The target is the SF3 helicase domain of the human rhinovirus 1A genome polyprotein. Its binding site combines an exposed β-strand, which a binder can pair with, and a neighboring hydrophobic surface formed partly by a helix.

Target sequence: EAKRIKVLYNKCSNIIKQRKRSEPVAVMIHGPPGTGKSITTNFLARMITNESDVYSLPPDPKYFDGYDNQSVVIMDDIMQNPDGEDMTLFCQMVSSVTFIPPMADLPDKGKPFDSRFILCSTNHSLLAPPTISSLPAMNRRFFFDLDIVVHDNYKDTQGKLDV

Starting 69-residue minibinder: MKVIYRFYEELPGVKLRLKRNRDLIDPDAEYFLIYVVKDGDDVSFVFENKDTGEIVEYDARGRVLRIIR

Co-folded model of the target and the binder:
């Protein structure tokens, strides 16, 4: 009887937790290779929250292992996949509609995604998903679209000196 | 309690320029991120126009909270 009451309590708790979520804030950081976009993205994440509250999504994720509703999710180097799977996943995460990320461990299955920020980085200067139908949906989702600008002093040093 | 992070102090060789946002204020102007402000659970982003010194603070959703000209 106590065992049944505990099972019912857990079911009710999960139903209460499965509520309408707020759409995460999506931020894009554009930077060519070697401009420090990954470091920049990580520092921005830590300004928004703290180290233990950041989840870095691995490339080509089969499972969201280690995800525990961290406030900030990082999607590094997006738009590399020609099939657009990363952009489909991005659109699923940046939504108010329920999203259940795939989890390898049974106790973690069925936990809804609920994060506040999605920080993305890309080498591309433009948002160019594989299909035209994805572009308007993706563009509407980025609240902040930023690019990295290299400090001007470095250009002056490179252009002037000989021996 | 309000905490202000000065972006340039964290990455002194790097500037973050706003390419576009959901609320356009001046599409021809260059705005650079200077602060990230935390006030409890609220996060805002402060940008500066390089040429005029105008400062715009956006809430996390890209809505303008204040403008200082």
């Amino acid at each position: 009887e106590a065992k049944r009451i505990k099972v019912l309590y857990n079911k009710c708790s999960n139903i209460i937790k499965q509520r309408k979520r707020s759409e995460p804030v999506a931020v894009m950081i554009h930077g060519p290779p070697g401009t420090g976009k990954s470091i920049t993205t990580n520092f921005l994440a830590r300004m928004i929250t703290n180290e233990s509250d950041v989840y870095s999504l691995p490339p080509d994720p089969k499972y969201f292992d280690g995800y525990d509703n961290q406030s900030v999710v990082i999607m590094d180097d997006i738009m590399q996949n020609p099939d657009g799977e990363d952009m489909t996943l991005f659109c699923q995460m940046v939504s108010s509609v329920t999203f259940i990320p795939p989890m390898a461990d049974l106790p973690d299955k069925g936990k809804p995604f609920d994060s506040r920020f999605i920080l993305c980085s890309t080498n591309h200067s433009l948002l160019a998903p594989p299909t035209i139908s994805s572009l308007p949906a993706m563009n509407r989702r980025f609240f902040f679209d930023l690019d990295i600008v290299v400090h001007d002093n470095y250009k002056d040093t490179q252009g002037k000196l000989d021996v | 309690m309000k905490v202000i992070y000065r972006f340039y102090e964290e990455l002194p060789g790097v500037k973050l320029r706003l390419k576009r946002n959901r609320d356009l204020i001046d599409p021809d102007a260059e705005y650079f991120l200077i602060y990230v402000v935390k006030d409890g659970d609220d996060v805002s982003f402060v940008f500066e126009n390089k040429d005029t010194g105008e400062i715009v603070e956006y809430d996390a959703r890209g809505r303008v909270l204040r403008i200082i000209r």

All structures and binding effects here are computed, not measured in a laboratory.

Binder residues 13–20 run along target residues D145–H151, joined by backbone hydrogen bonds. Other binder side chains cover the target's F43, M47, I48, F117 and F144. Each design makes changes to the baseline, the best binder so far.

R20K+N21A+A29S+D59T leaves predicted affinity about the same. Lysine at binder position 20 keeps the backbone bond to target D145 but loses arginine's salt bridge, while the alanine at 21 settles against target F144. Neither S29 nor T59 makes steady contact with the target.

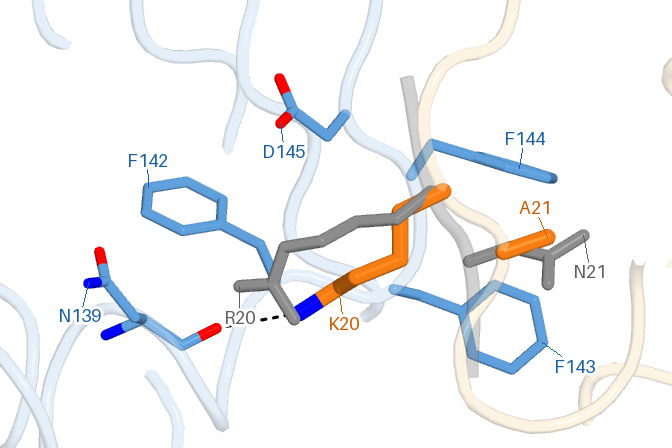
R20K and N21A near target N139, F144 and D145, with the old binder overlaid on the new pose; old side chains are gray, new ones orange and target residues blue. Each close-up shows one of several predicted models, with close polar atoms joined by dashes; some don't hold up in repeat predictions, and the text doesn't count them.

With Y5V+R22Q+V36Y+R61A, predicted affinity hardly moves. The tyrosine at 36 reaches beyond target M47 to I48 and F117, and valine at 5 still meets M47. Removing the arginines, however, gives up most of their contact with target F143, so gains and losses may cancel.

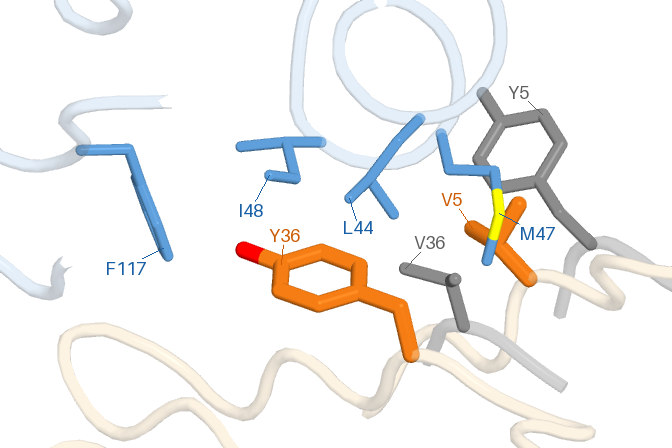
V36Y and Y5V beside target M47, I48 and F117.

Y5I+K19Y+A60S lowers predicted affinity. Binder positions 5 and 60 keep their partners, but tyrosine at 19 trades lysine's contacts with target H30, S125, L146 and D147 for L127. Losing a positive charge beside the target's acidic D145 and D147 is a plausible cause.

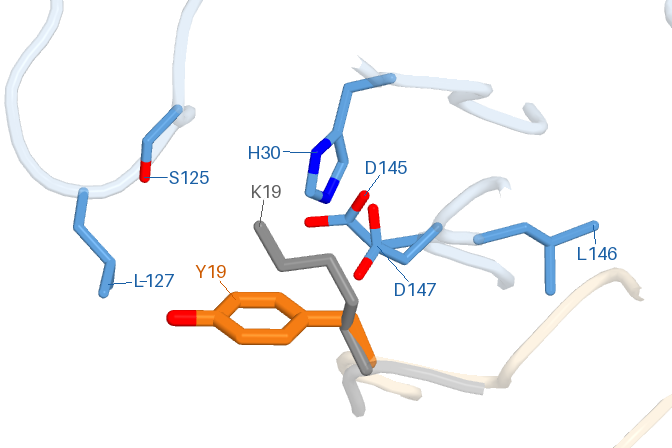
K19Y among target H30, L127, D145 and D147.

For K19R+K38R, predicted affinity is essentially unchanged. Arginine at 19 forms salt bridges with target D145 and D147, and arginine at 38 extends from target I48 to T49. Meanwhile binder R20 loses its own bridge to D145, which may offset the additions.

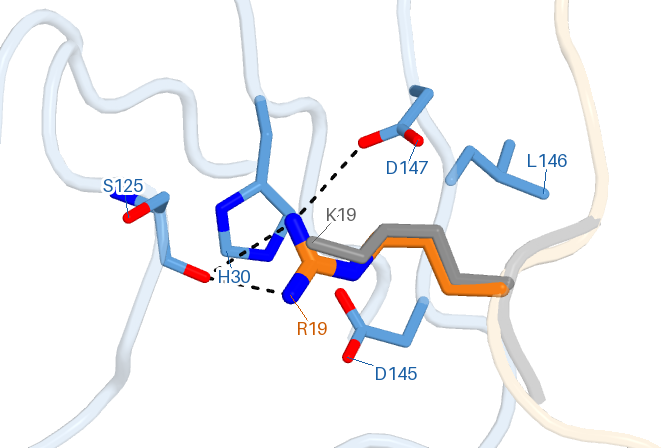
K19R beside target H30, D145 and D147.

Y5R+L11S+G13P+K19R gives similar predicted affinity to the start, which is still the baseline. Proline at 13 reaches target Y154 and L161, arginine at 5 bonds to the target backbone around M47, and arginine at 19 again bridges the aspartates. In exchange, the small, polar serine at 11 loses touch with target T40.

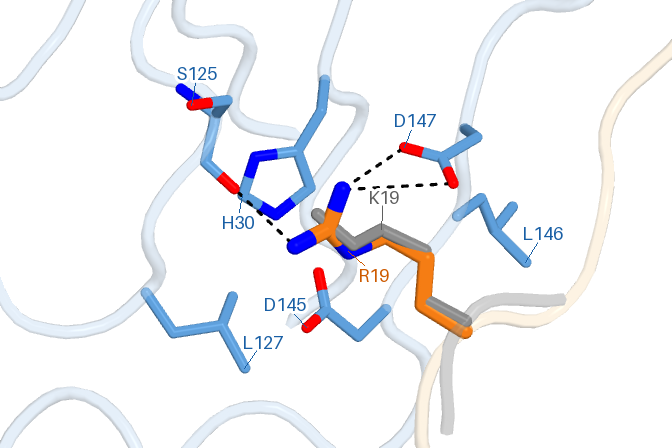
K19R with target H30, S125, D145 and D147.

K19R+R20Y+K38R raises predicted affinity and becomes the baseline. Binder R19 forms a salt bridge with target D145, and binder R38 hydrogen-bonds to the backbone of target I48 and T49. Since K19R+K38R alone was neutral, R20Y appears to make the difference in this setting. The contacts do not show why, as the tyrosine keeps only the backbone bond to D145.

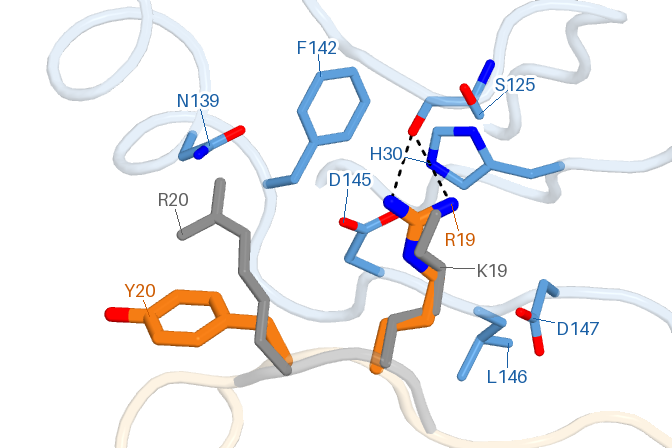
K19R and R20Y near target H30, N139, D145 and D147.

Under R17M+F45V+D59L, predicted affinity is far lower. Methionine at 17 loses the salt bridge to target D147 and the contact with V149. Valine at 45 no longer reaches target I48, F117 and F144, probably leaving a gap where the ring sat. Either loss could be costly, whereas binder D59 only grazed the target.

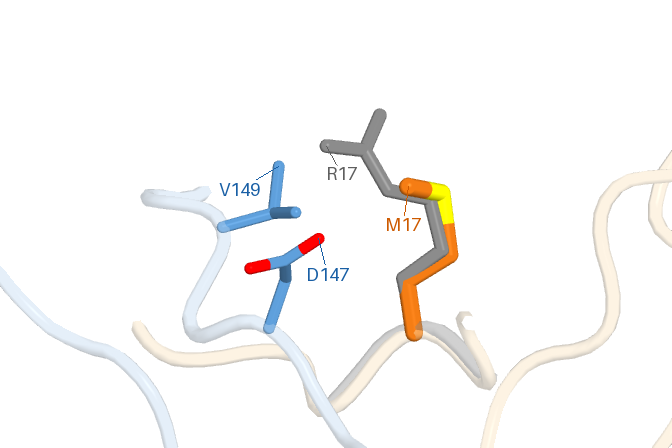
R17M beside target D147 and V149.

R19T+Y20M+R61F brings predicted affinity down. Threonine at 19 preserves the strand pairing but loses the salt bridge to target D145 and the contacts with H30 and D147, likely because it is short and uncharged. Methionine at 20 rests against D145. Phenylalanine at 61 still covers target V25 and F143 but cannot hydrogen-bond to target E23 as arginine did.

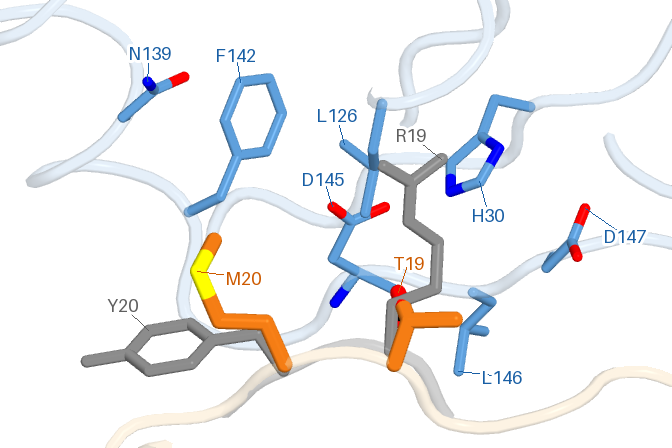
R19T and Y20M near target H30, D145 and D147.

R6P+E10V+G13F+I25P makes little difference to predicted affinity. Valine at 10 adds target F43 to its M47 contact, and phenylalanine at 13 reaches target Y154, L161 and V163. The prolines make no steady target contact, but the one at 6 falls in a binder strand, where it could strain the fold and cancel a gain.

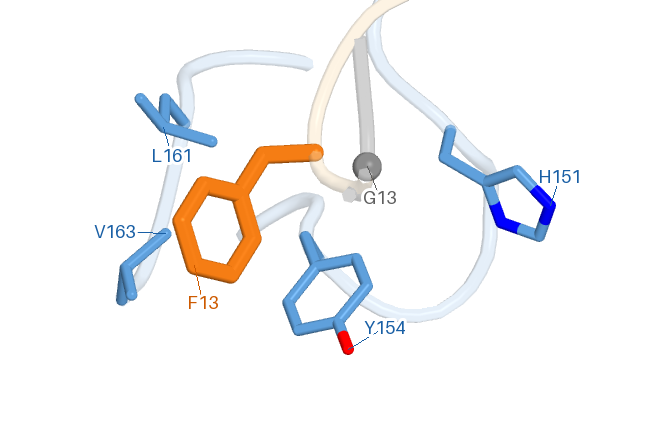
G13F with target H151, Y154, L161 and V163.

With E10F+L16K+Y58I+G62W, predicted affinity falls sharply. No reliable bound arrangement emerges, so the new contacts are unknown. In the baseline, binder L16 nestles among target T40, L146 and I148, where burying a lysine would probably be expensive. Reshaping binder positions 58 and 62 beside target F144 could also contribute.

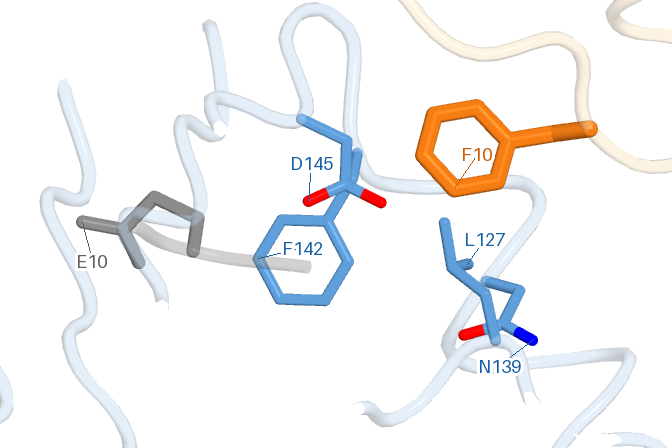
E10F with target L127, N139, F142 and D145, the old binder overlaid on the new pose.

L11V+R38V+R61Y holds predicted affinity roughly level. Valine at 11 keeps target T40 and F43, and tyrosine at 61 keeps target V25 and F143. Valine at 38 gives up the hydrogen bonds to target I48 and T49, suggesting that they are dispensable.

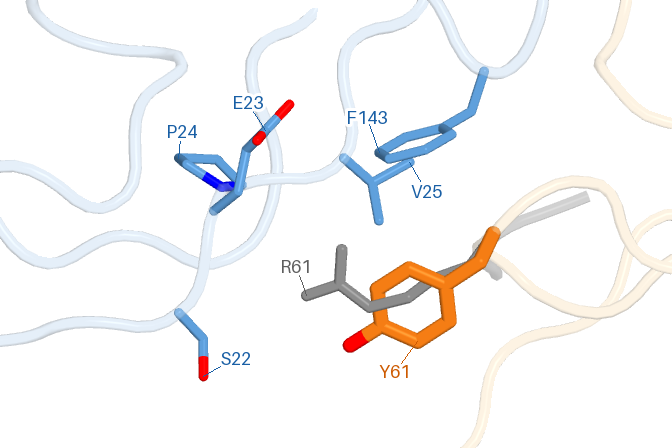
R61Y beside target E23, V25 and F143.

After R19K+Y20R+N21S+F32Y, predicted affinity is about the same. Lysine keeps position 19 positive and pairs with target D147, while the new residues at 21 and 32 retain target F144 and V149, respectively. Arginine returns to 20 and bonds to the backbone of target N139 and F142, so tyrosine's advantage there seems to depend on its neighbors.

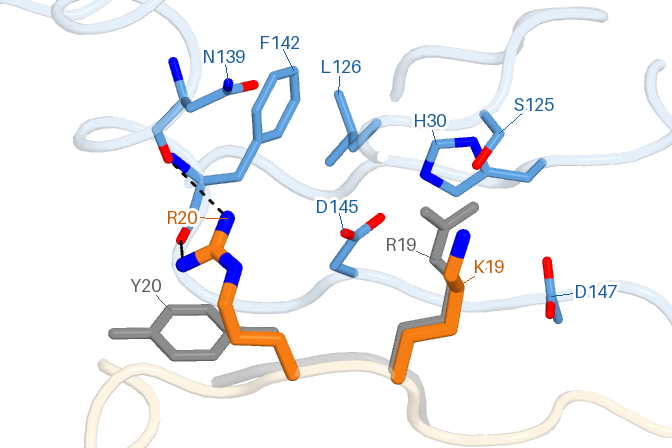
R19K and Y20R near target N139, F142, D145 and D147.

Y5W+G13N+D41Y yields slightly lower predicted affinity. Tryptophan at 5 still meets target M47, asparagine at 13 keeps the backbone bond to target H151, and tyrosine at 41 adds contact with target R116. Binder R38 loses its hold on target I48, but the contacts offer no clear explanation.

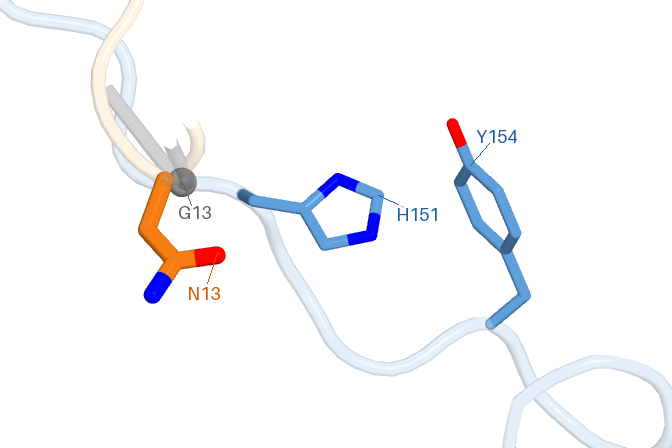
G13N beside target H151 and Y154.

For K15Y+R19Y+L33F, predicted affinity is lower. The rings at 15 and 33 gain contacts, the first with target H151 and the second with target L44 and M47. Tyrosine at 19, though, turns toward target A128 and P129, giving up H30, D147 and the D145 salt bridge. The lost charge is again a suspect.

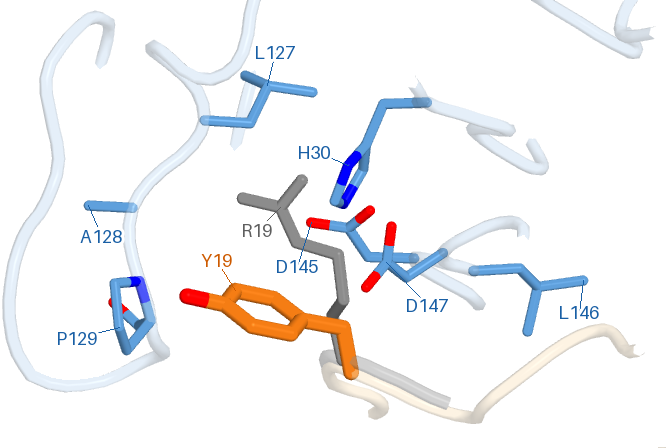
R19Y among target H30, A128, P129, D145 and D147.

G13F+N21A+D23E+D28N gives slightly higher predicted affinity, and all four changes join the baseline. Phenylalanine at 13 keeps glycine's backbone bond to target H151 and lays its ring against target Y154 and L161. That hydrophobic contact may explain the gain, though it is not tested alone. Alanine at 21 stays on target F144, and binder positions 23 and 28 have no steady target partner.

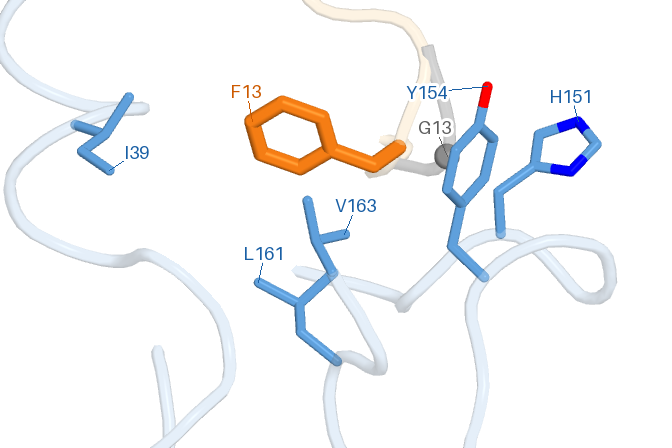
G13F near target H151, Y154 and L161.

K2P+E10V nudges predicted affinity higher and is carried forward. Binder position 2 makes no steady target contact. Valine at 10 touches target F43 as well as M47, and a nonpolar side chain plausibly suits that greasy helix face better than glutamate. An indirect effect of the proline remains possible.

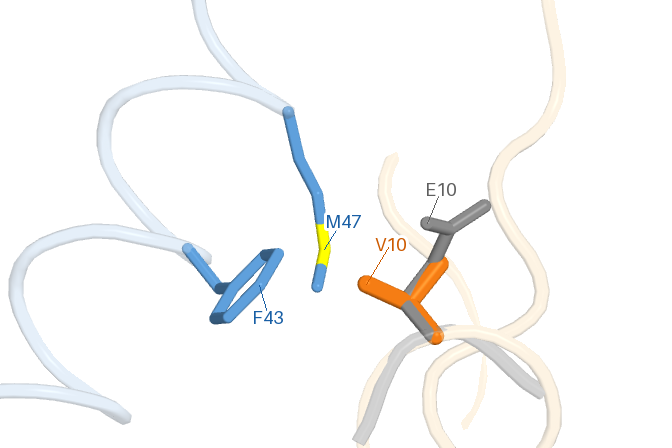
E10V beside target F43 and M47.

With V14L+R19Y, predicted affinity drops. Leucine at 14 keeps target I148 but loses V150. Tyrosine at 19 makes extensive contact with the target's L127–I132 stretch, yet gives up L146, D147 and the hydrogen bond to H30. The new contacts apparently do not repay what is lost along the strand.

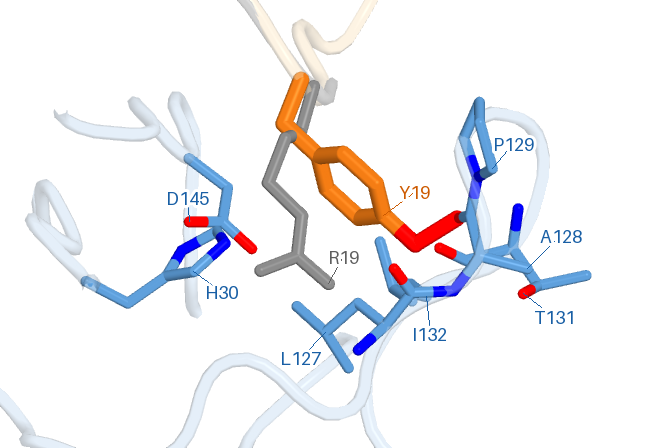
R19Y with target H30, L127, A128, T131 and D145.

The best design overall is the one produced by K2P+E10V. It carries K2P+E10V+G13F+K19R+R20Y+N21A+D23E+D28N+K38R, has far higher predicted affinity than the start, and has a confidently modelled interface.

Final sequence: MPVIYRFYEVLPFVKLRLRYARELIDPNAEYFLIYVVRDGDDVSFVFENKDTGEIVEYDARGRVLRIIR

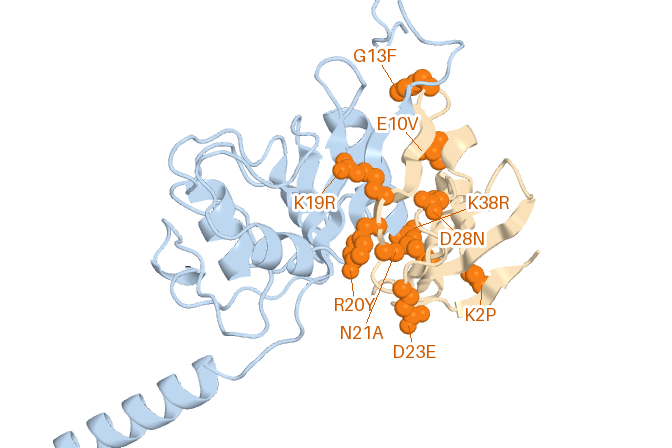
The final complex, with the target pale blue, the binder pale orange and side chains that differ from the start as orange spheres.

The predictions favor a binder strand paired with target D145–H151, with long, positive side chains at binder positions 17 and 19 facing the aspartates. Lysine or arginine serves at 19, whereas every design with tyrosine or threonine there has lower predicted affinity, although always alongside other changes. Tyrosine at 20 appears helpful in some settings.

They also favor keeping the hydrophobic center, with binder L16 against target L146 and I148, and binder F45 against target I48, F117 and F144. At the edges, valine at 10 and phenylalanine at 13 accompany small gains, while binder positions 5, 38 and 61 seem to accept varied side chains. The changes to avoid, by these predictions, are removing the positive charges along the strand, placing a charge at 16 and shrinking the side chain at 45.